Q: The target is a carrier domain-containing protein from Micromonosporaceae: MSDQVMALAVARVWREVLGMHHAGPHDGFFDLGGDSLVATKLVARLRKELGIQVSLLTIFENPTIAELVDELQVLDELESDAHA

The starting antibody Fv is: VH: EVKLHQSGAELVNPGASVKISCKAPGYGFTIRVAEWVKQRPGHGLEWIGEILAGSGVSNYNEKFKDKATFTADTSSNTAYMQLSSLTSDDSAVYYCAKGDIRYWGQGTTVTVSS VL: DIELTQSPSSMYASLGERVTITCKASQDISTLLNWFQQKPGKSPKTLIYHASKLADGVPSRFSGSGSGQDYSLIISSLEFEDMGIYYCLQRKSSPRTFGGGTKLELK

Backbone model:
Amino acid sequence: MSDQVMALAVARVWREVLGMHHAGPHDGFFDLGGDSLVATKLVARLRKELGIQVSLLTIFENPTIAELVDELQVLDELESDAHA
Amino acid sequence: EVKLHQSGAELVNPGASVKISCKAPGYGFTIRVAEWVKQRPGHGLEWIGEILAGSGVSNYNEKFKDKATFTADTSSNTAYMQLSSLTSDDSAVYYCAKGDIRYWGQGTTVTVSS
Amino acid sequence: DIELTQSPSSMYASLGERVTITCKASQDISTLLNWFQQKPGKSPKTLIYHASKLADGVPSRFSGSGSGQDYSLIISSLEFEDMGIYYCLQRKSSPRTFGGGTKLELK
């Protein structure tokens, strides 16, 4: 999927699970009050809406919207190859 | 070869709307992201945009933002494109695609009467 | 928008000939380029994706190469069924854009 669709989808889910109207692309998930329970909700929503095998480790290693979008694009390309 | 199945040809009056469907064949092939492409003689291939079916998030080519509207129904594994306010410039073959434009539908010919 | 320039716009070639078609992007597209074949009255068929990966069911005489702005589709030995129009597509940036096509005809 394009970077634009990925970024819009991730940002929407991110803000919804954190209960926020706004989050910048470089704001930290855990700095904004996210915890492991909220991260589990984020993973579940991203898996359902994106169709990508996201893990908790993905969130911990990529704790901003910008970092997460970049990593999800890598995973998206790999999953397209595997499930085509 | 897996192909997407599109709805049949349309002959429509100017100012009308048309809705084209795009369905993946069989169980196990999911339309996760559907993309739409226009082809006219002399204009080549034009990317219209894309929809993420699981969320409804869409991204439109600026040229088509006031022409095309995307929807999807994950329960039926079907994506849709509605074209509105049809003119003769909208007469074309329209394709759906998936997998970053790796898999194509057979095309839907839309003819707008003059 | 990223512009793709295909060369040549049309060509004649003989059976068994090696054919090379090029696609030049107006900026770096990081190998995010697909190649398609289209025959009259048919939908496009994917040949190559990600610049060099052969799509399922495509004969091994087709290959792709390139990086940055410069990409090539190669048919190692032309066969009769290879006649048609060839297109490239970039998927690096929105809007996704196609090349103008290369018509391949039998000499």

A: All structures and binding effects here come from computation, not measurement.

Q: With each chain numbered sequentially, H: and L: marking the heavy and light chains and target residues unprefixed, what does H:glycine 54 to arginine do?

A: It is predicted to bind more tightly and becomes the current lead. Glycine in this CDR-H2 position only grazes Glu49, whereas arginine rests against it and hydrogen-bonds to the Lys48 backbone. That apparently outweighs lost packing at H:Leu52 and H:Ser55.

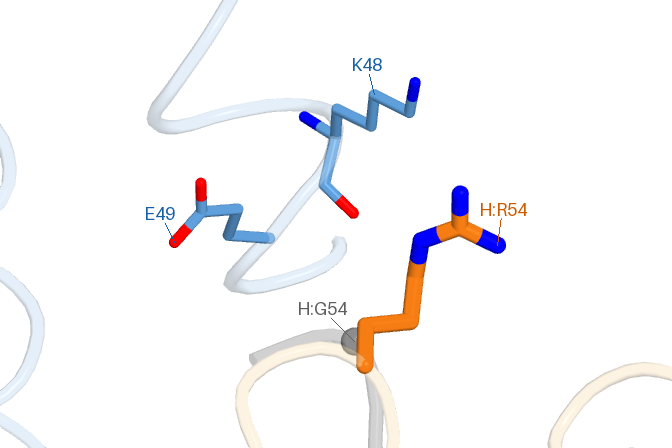
H:glycine 54 to arginine beside Lys48 and Glu49, with the old residue gray, the new orange and the target blue. These views use one predicted model apiece and draw its polar contacts as dashes; only those that persist from model to model count as bonds in the text.

Q: What about H:arginine 32 to tryptophan, H:serine 58 to tyrosine and L:histidine 50 to arginine?

A: This design is predicted to bind far more weakly, with no reliable pose. In the current lead, H:Arg32 bonds to the Leu50 backbone and forms a salt bridge with Asp76. Tryptophan cannot supply that charge, though any of the mutations could be responsible.

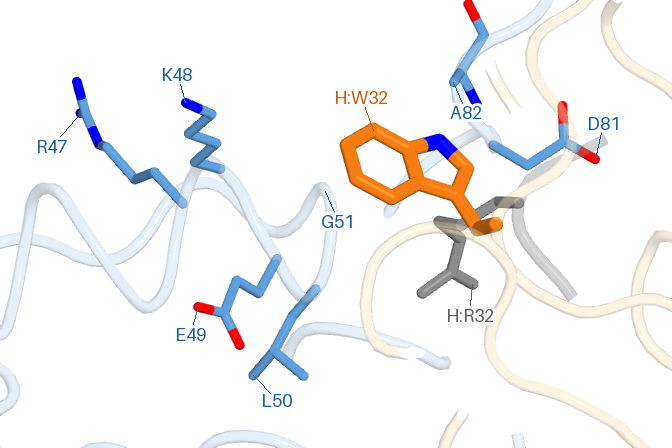
H:arginine 32 to tryptophan, overlaid on the earlier pose near Leu50 and Gly51.

Q: And L:arginine 91 to histidine?

A: It is predicted to bind more weakly. The CDR-L3 arginine pairs with Glu77, while histidine, shorter and mostly neutral, finds no lasting contact. Glu77 seems to need a positive partner.

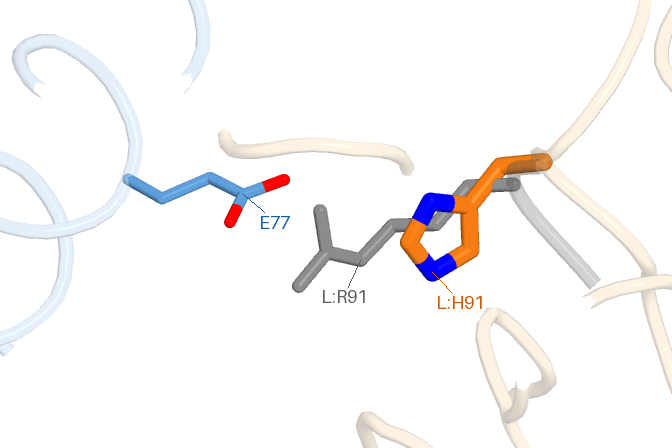
L:arginine 91 to histidine, with Glu77.

Q: How does H:phenylalanine 29 to tryptophan fare?

A: Predicted binding is about unchanged, so the current lead stays. In CDR-H1, phenylalanine has no stable contact and the larger tryptophan reaches His83, which appears to add little.

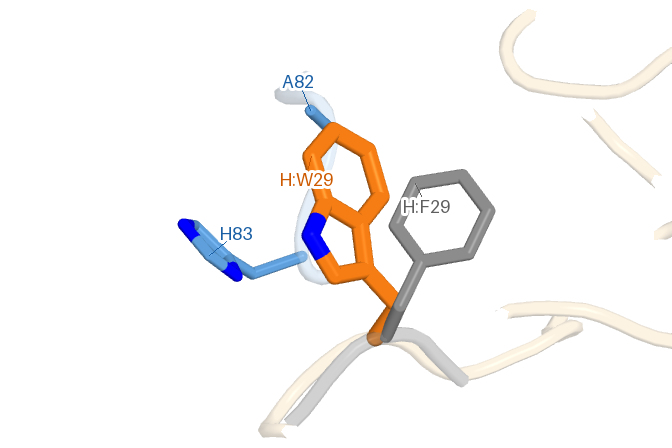
H:phenylalanine 29 to tryptophan, near Ala82 and His83.

Q: What about H:valine 57 to threonine?

A: The design is predicted to bind more weakly. Valine sits against Val5, Leu8 and Ala9 on a target helix. Threonine keeps Leu8 and Ala9, but both it and H:Leu52 lose Val5. A hydroxyl probably suits this nonpolar patch less well than a methyl.

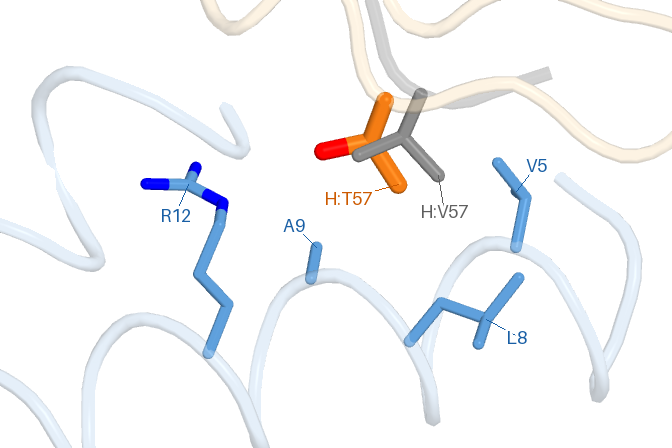
H:valine 57 to threonine, with Val5, Leu8, Ala9 and Arg12.

Q: Suppose H:phenylalanine 29 to tryptophan is combined with L:arginine 91 to histidine?

A: The combination is predicted to bind more weakly. Tryptophan again meets His83, but that does not seem to repay the lost salt bridge to Glu77.

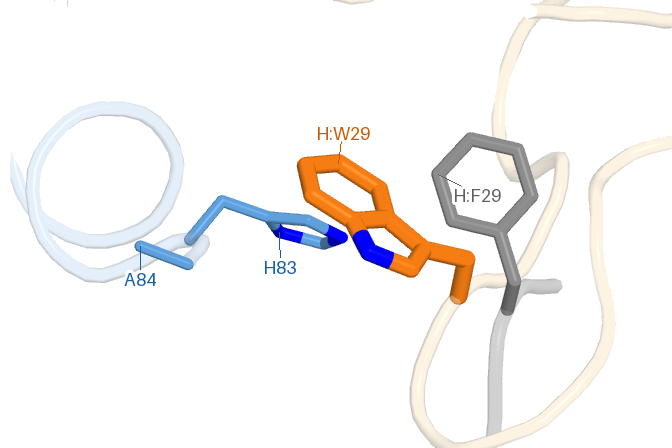
H:phenylalanine 29 to tryptophan, near His83 and Ala84.

Q: And H:phenylalanine 29 to tryptophan with H:serine 58 to valine and H:aspartate 100 to asparagine?

A: This one is predicted to bind more tightly and becomes the current lead. In CDR-H3, aspartate holds a negative charge near Asp76 and Glu77. Neutral asparagine hydrogen-bonds to both and to Ser80, while keeping the bond to the Met1 backbone. H:Trp29 meets His83, H:Val58 only brushes Val5, and H:Arg102 gains a salt bridge with Asp81. Relief of repulsion is a plausible cause, but no design isolates it.

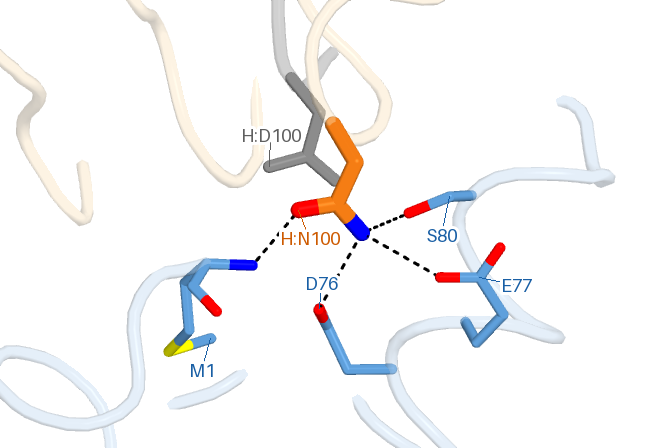
H:aspartate 100 to asparagine, among Met1, Asp76, Glu77 and Ser80.

Q: What follows from H:arginine 54 to alanine and H:arginine 102 to lysine?

A: The result is predicted to bind more tightly, and both mutations carry forward. Alanine lies against Glu49 just as arginine does, suggesting that a small side chain suffices there. Lysine preserves the Asp81 salt bridge, while H:Lys98 loses a bond to the His83 backbone. These contacts do not explain the gain.

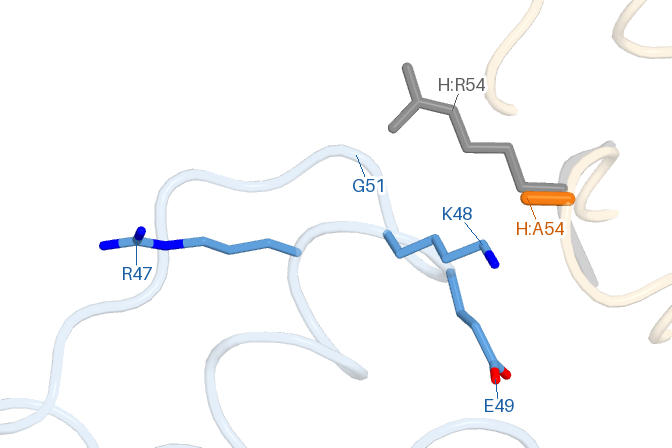
H:arginine 54 to alanine, near Arg47, Lys48, Glu49 and Gly51.

Q: What about H:arginine 32 to isoleucine, H:alanine 54 to proline and L:serine 94 to tyrosine?

A: The design is predicted to bind far more weakly and cannot be placed with confidence. Isoleucine cannot reproduce arginine's bonds to Leu50 and Asp76. Proline might also distort CDR-H2 beside Glu49, or tyrosine crowd Gln4, so the cause is uncertain.

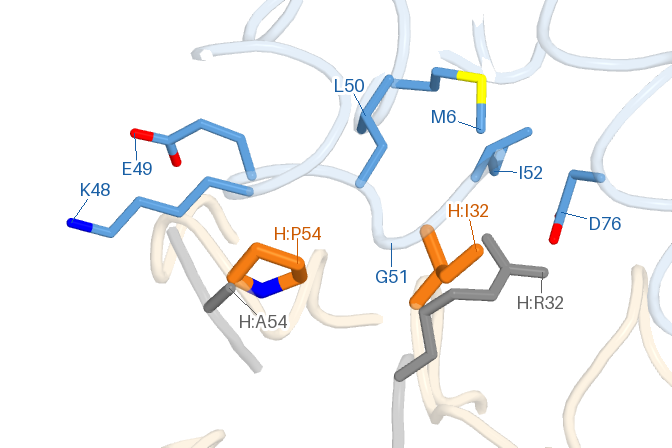
H:arginine 32 to isoleucine and H:alanine 54 to proline, with Glu49, Leu50, Gly51 and Asp76.

Q: And H:lysine 102 to arginine with L:arginine 91 to histidine?

A: This design is predicted to bind much more weakly. Either residue at H:102 pairs with Asp81, but L:His91 gives up the Glu77 salt bridge and H:Asn100 loses its bond to Asp76. Poorer pairing with this acidic helix is a likely reason.

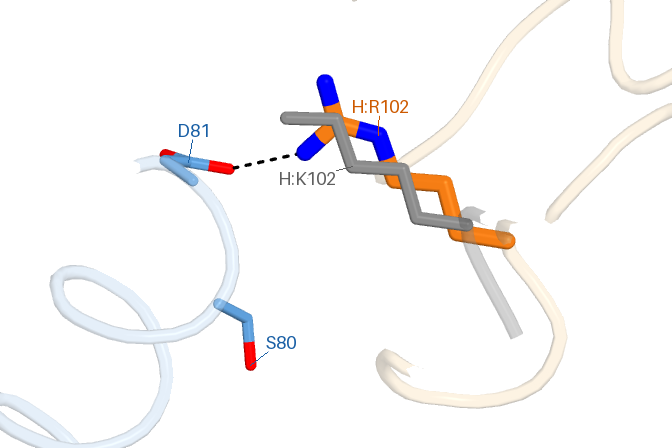
H:lysine 102 to arginine, beside Ser80 and Asp81.

Q: What if those same mutations come with H:tyrosine 103 to isoleucine?

A: Again it is predicted to bind far more weakly than the current lead. H:Arg102 adds bonds to the Ser80 and Asp81 backbones, and isoleucine trades a faint touch on Ser80 for one on Ala84. The Glu77 salt bridge and the H:Asn100 bond to Asp76 disappear, as does L:His50 packing against Glu77, and these losses seem to dominate.

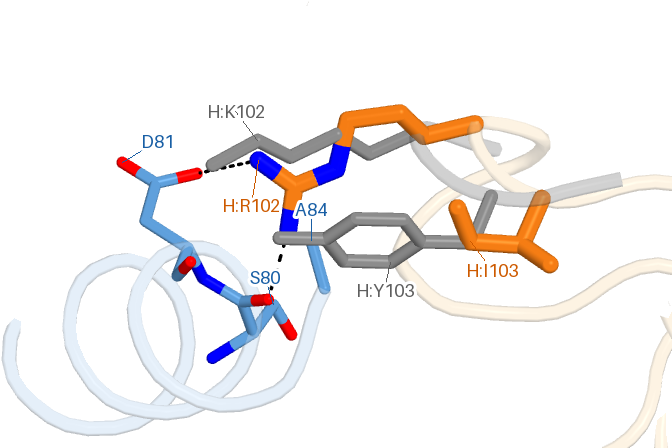
H:lysine 102 to arginine and H:tyrosine 103 to isoleucine, with Ser80, Asp81 and Ala84.

Q: How about H:glycine 28 to leucine, H:asparagine 59 to serine and L:arginine 96 to isoleucine?

A: That design is predicted to bind much more weakly. H:Asn59 hydrogen-bonds to Ser2 and lies against Gln4 and Val5, whereas serine keeps Val5 but bonds to Gln4 instead. H:Leu28 loses a light touch on His83, and L:Ile96 on Met1 and Ser2. The fit around the target's N-terminus may suffer, despite new bonds from L:Ser94 to Ser2 and Asp3.

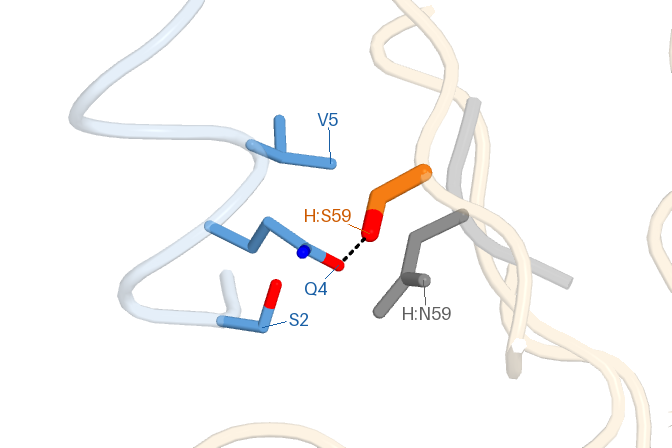
H:asparagine 59 to serine, with Ser2, Gln4 and Val5.

Q: And H:tyrosine 103 to phenylalanine, L:leucine 32 to lysine and L:arginine 91 to histidine?

A: This design is predicted to bind more tightly and takes over as the current lead. L:His91 again loses Glu77, but L:Lys32 in CDR-L1 now supplies the salt bridge, where leucine has no stable contact. That handover probably makes histidine tolerable. H:Phe103 settles against Ala82 and His83, whereas tyrosine only skims Ser80. H:Arg32 gains bonds to Ser80 and the Asp76 backbone, although H:Asn100 loses those to Met1 and Asp76. No single mutation can take the credit.

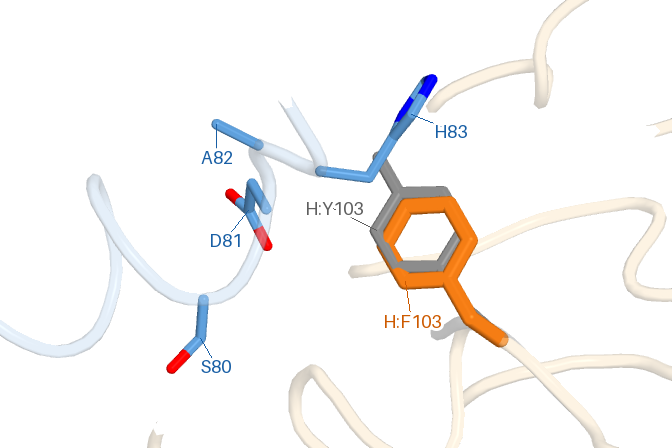
H:tyrosine 103 to phenylalanine, near Ser80, Asp81, Ala82 and His83.

Q: What about L:tyrosine 49 to tryptophan and L:aspartate 56 to glycine?

A: The result is predicted to bind far more weakly. Either ring at framework position L:49 contacts Asp81, and glycine drops a slight contact with His83. However, H:Lys102 and L:His50 lose hydrogen bonds to Asp81, and H:Arg32 to Ser80. The bulkier ring or a looser CDR-L2 may unsettle this network.

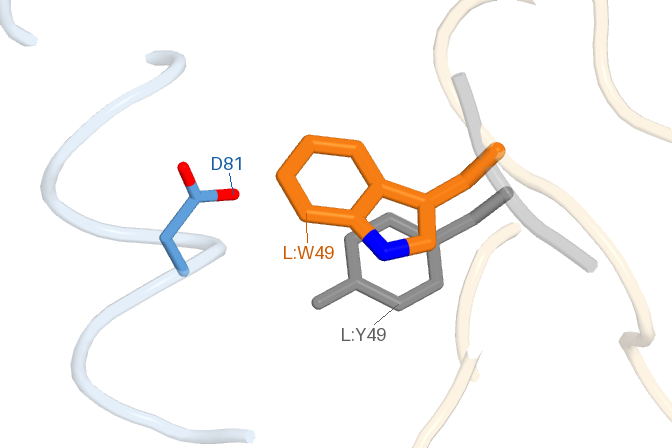
L:tyrosine 49 to tryptophan, beside Asp81.

Q: And H:arginine 32 to lysine?

A: It is predicted to bind far more weakly. Lysine keeps the Asp76 salt bridge and the Leu50 backbone bond. It loses the bonds to Ser80 and the Asp76 backbone, along with packing against Leu50, Gly51 and Glu79, and other residues lose contacts with Asp81 and His83. Charge alone seems insufficient, as arginine's flat guanidinium group can donate hydrogen bonds across a wider span.

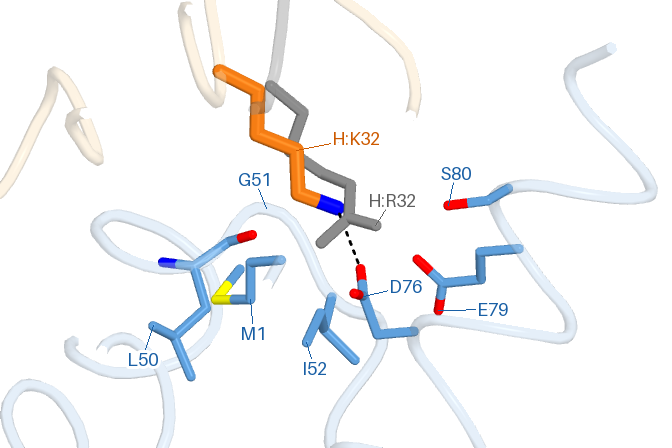
H:arginine 32 to lysine, among Leu50, Gly51, Asp76, Glu79 and Ser80.

Q: Which design is best overall?

A: The one carrying H:Trp29, H:Ala54, H:Val58, H:Asn100, H:Lys102, H:Phe103, L:Lys32 and L:His91, which is predicted to bind far more tightly than the start: VH: EVKLHQSGAELVNPGASVKISCKAPGYGWTIRVAEWVKQRPGHGLEWIGEILAASGVVNYNEKFKDKATFTADTSSNTAYMQLSSLTSDDSAVYYCAKGNIKFWGQGTTVTVSS VL: DIELTQSPSSMYASLGERVTITCKASQDISTKLNWFQQKPGKSPKTLIYHASKLADGVPSRFSGSGSGQDYSLIISSLEFEDMGIYYCLQHKSSPRTFGGGTKLELK

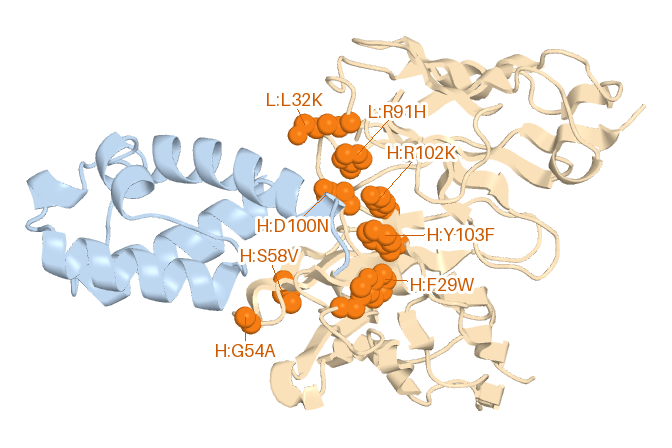
The final complex, with the target pale blue, the binder pale orange and the changed side chains as orange spheres.

Q: What does this target want from a binder?

A: The predictions favor positive and neutral polar partners for its acidic helix: arginine specifically at H:32 for Asp76 and Ser80, a cation at L:32 or L:91 for Glu77, and probably lysine at H:102 for Asp81 and asparagine at H:100. They also favor nonpolar H:Val57 against Val5, Leu8 and Ala9, and a side chain at H:54 against Glu49. Support for H:Asn59 at Ser2, H:Phe103 at His83 and L:Tyr49 at Asp81 is less direct, since it comes from combined mutations. The predictions argue against replacing H:Arg32, leaving Glu77 without a positive partner, making H:57 polar and, more tentatively, putting a negative charge at H:100.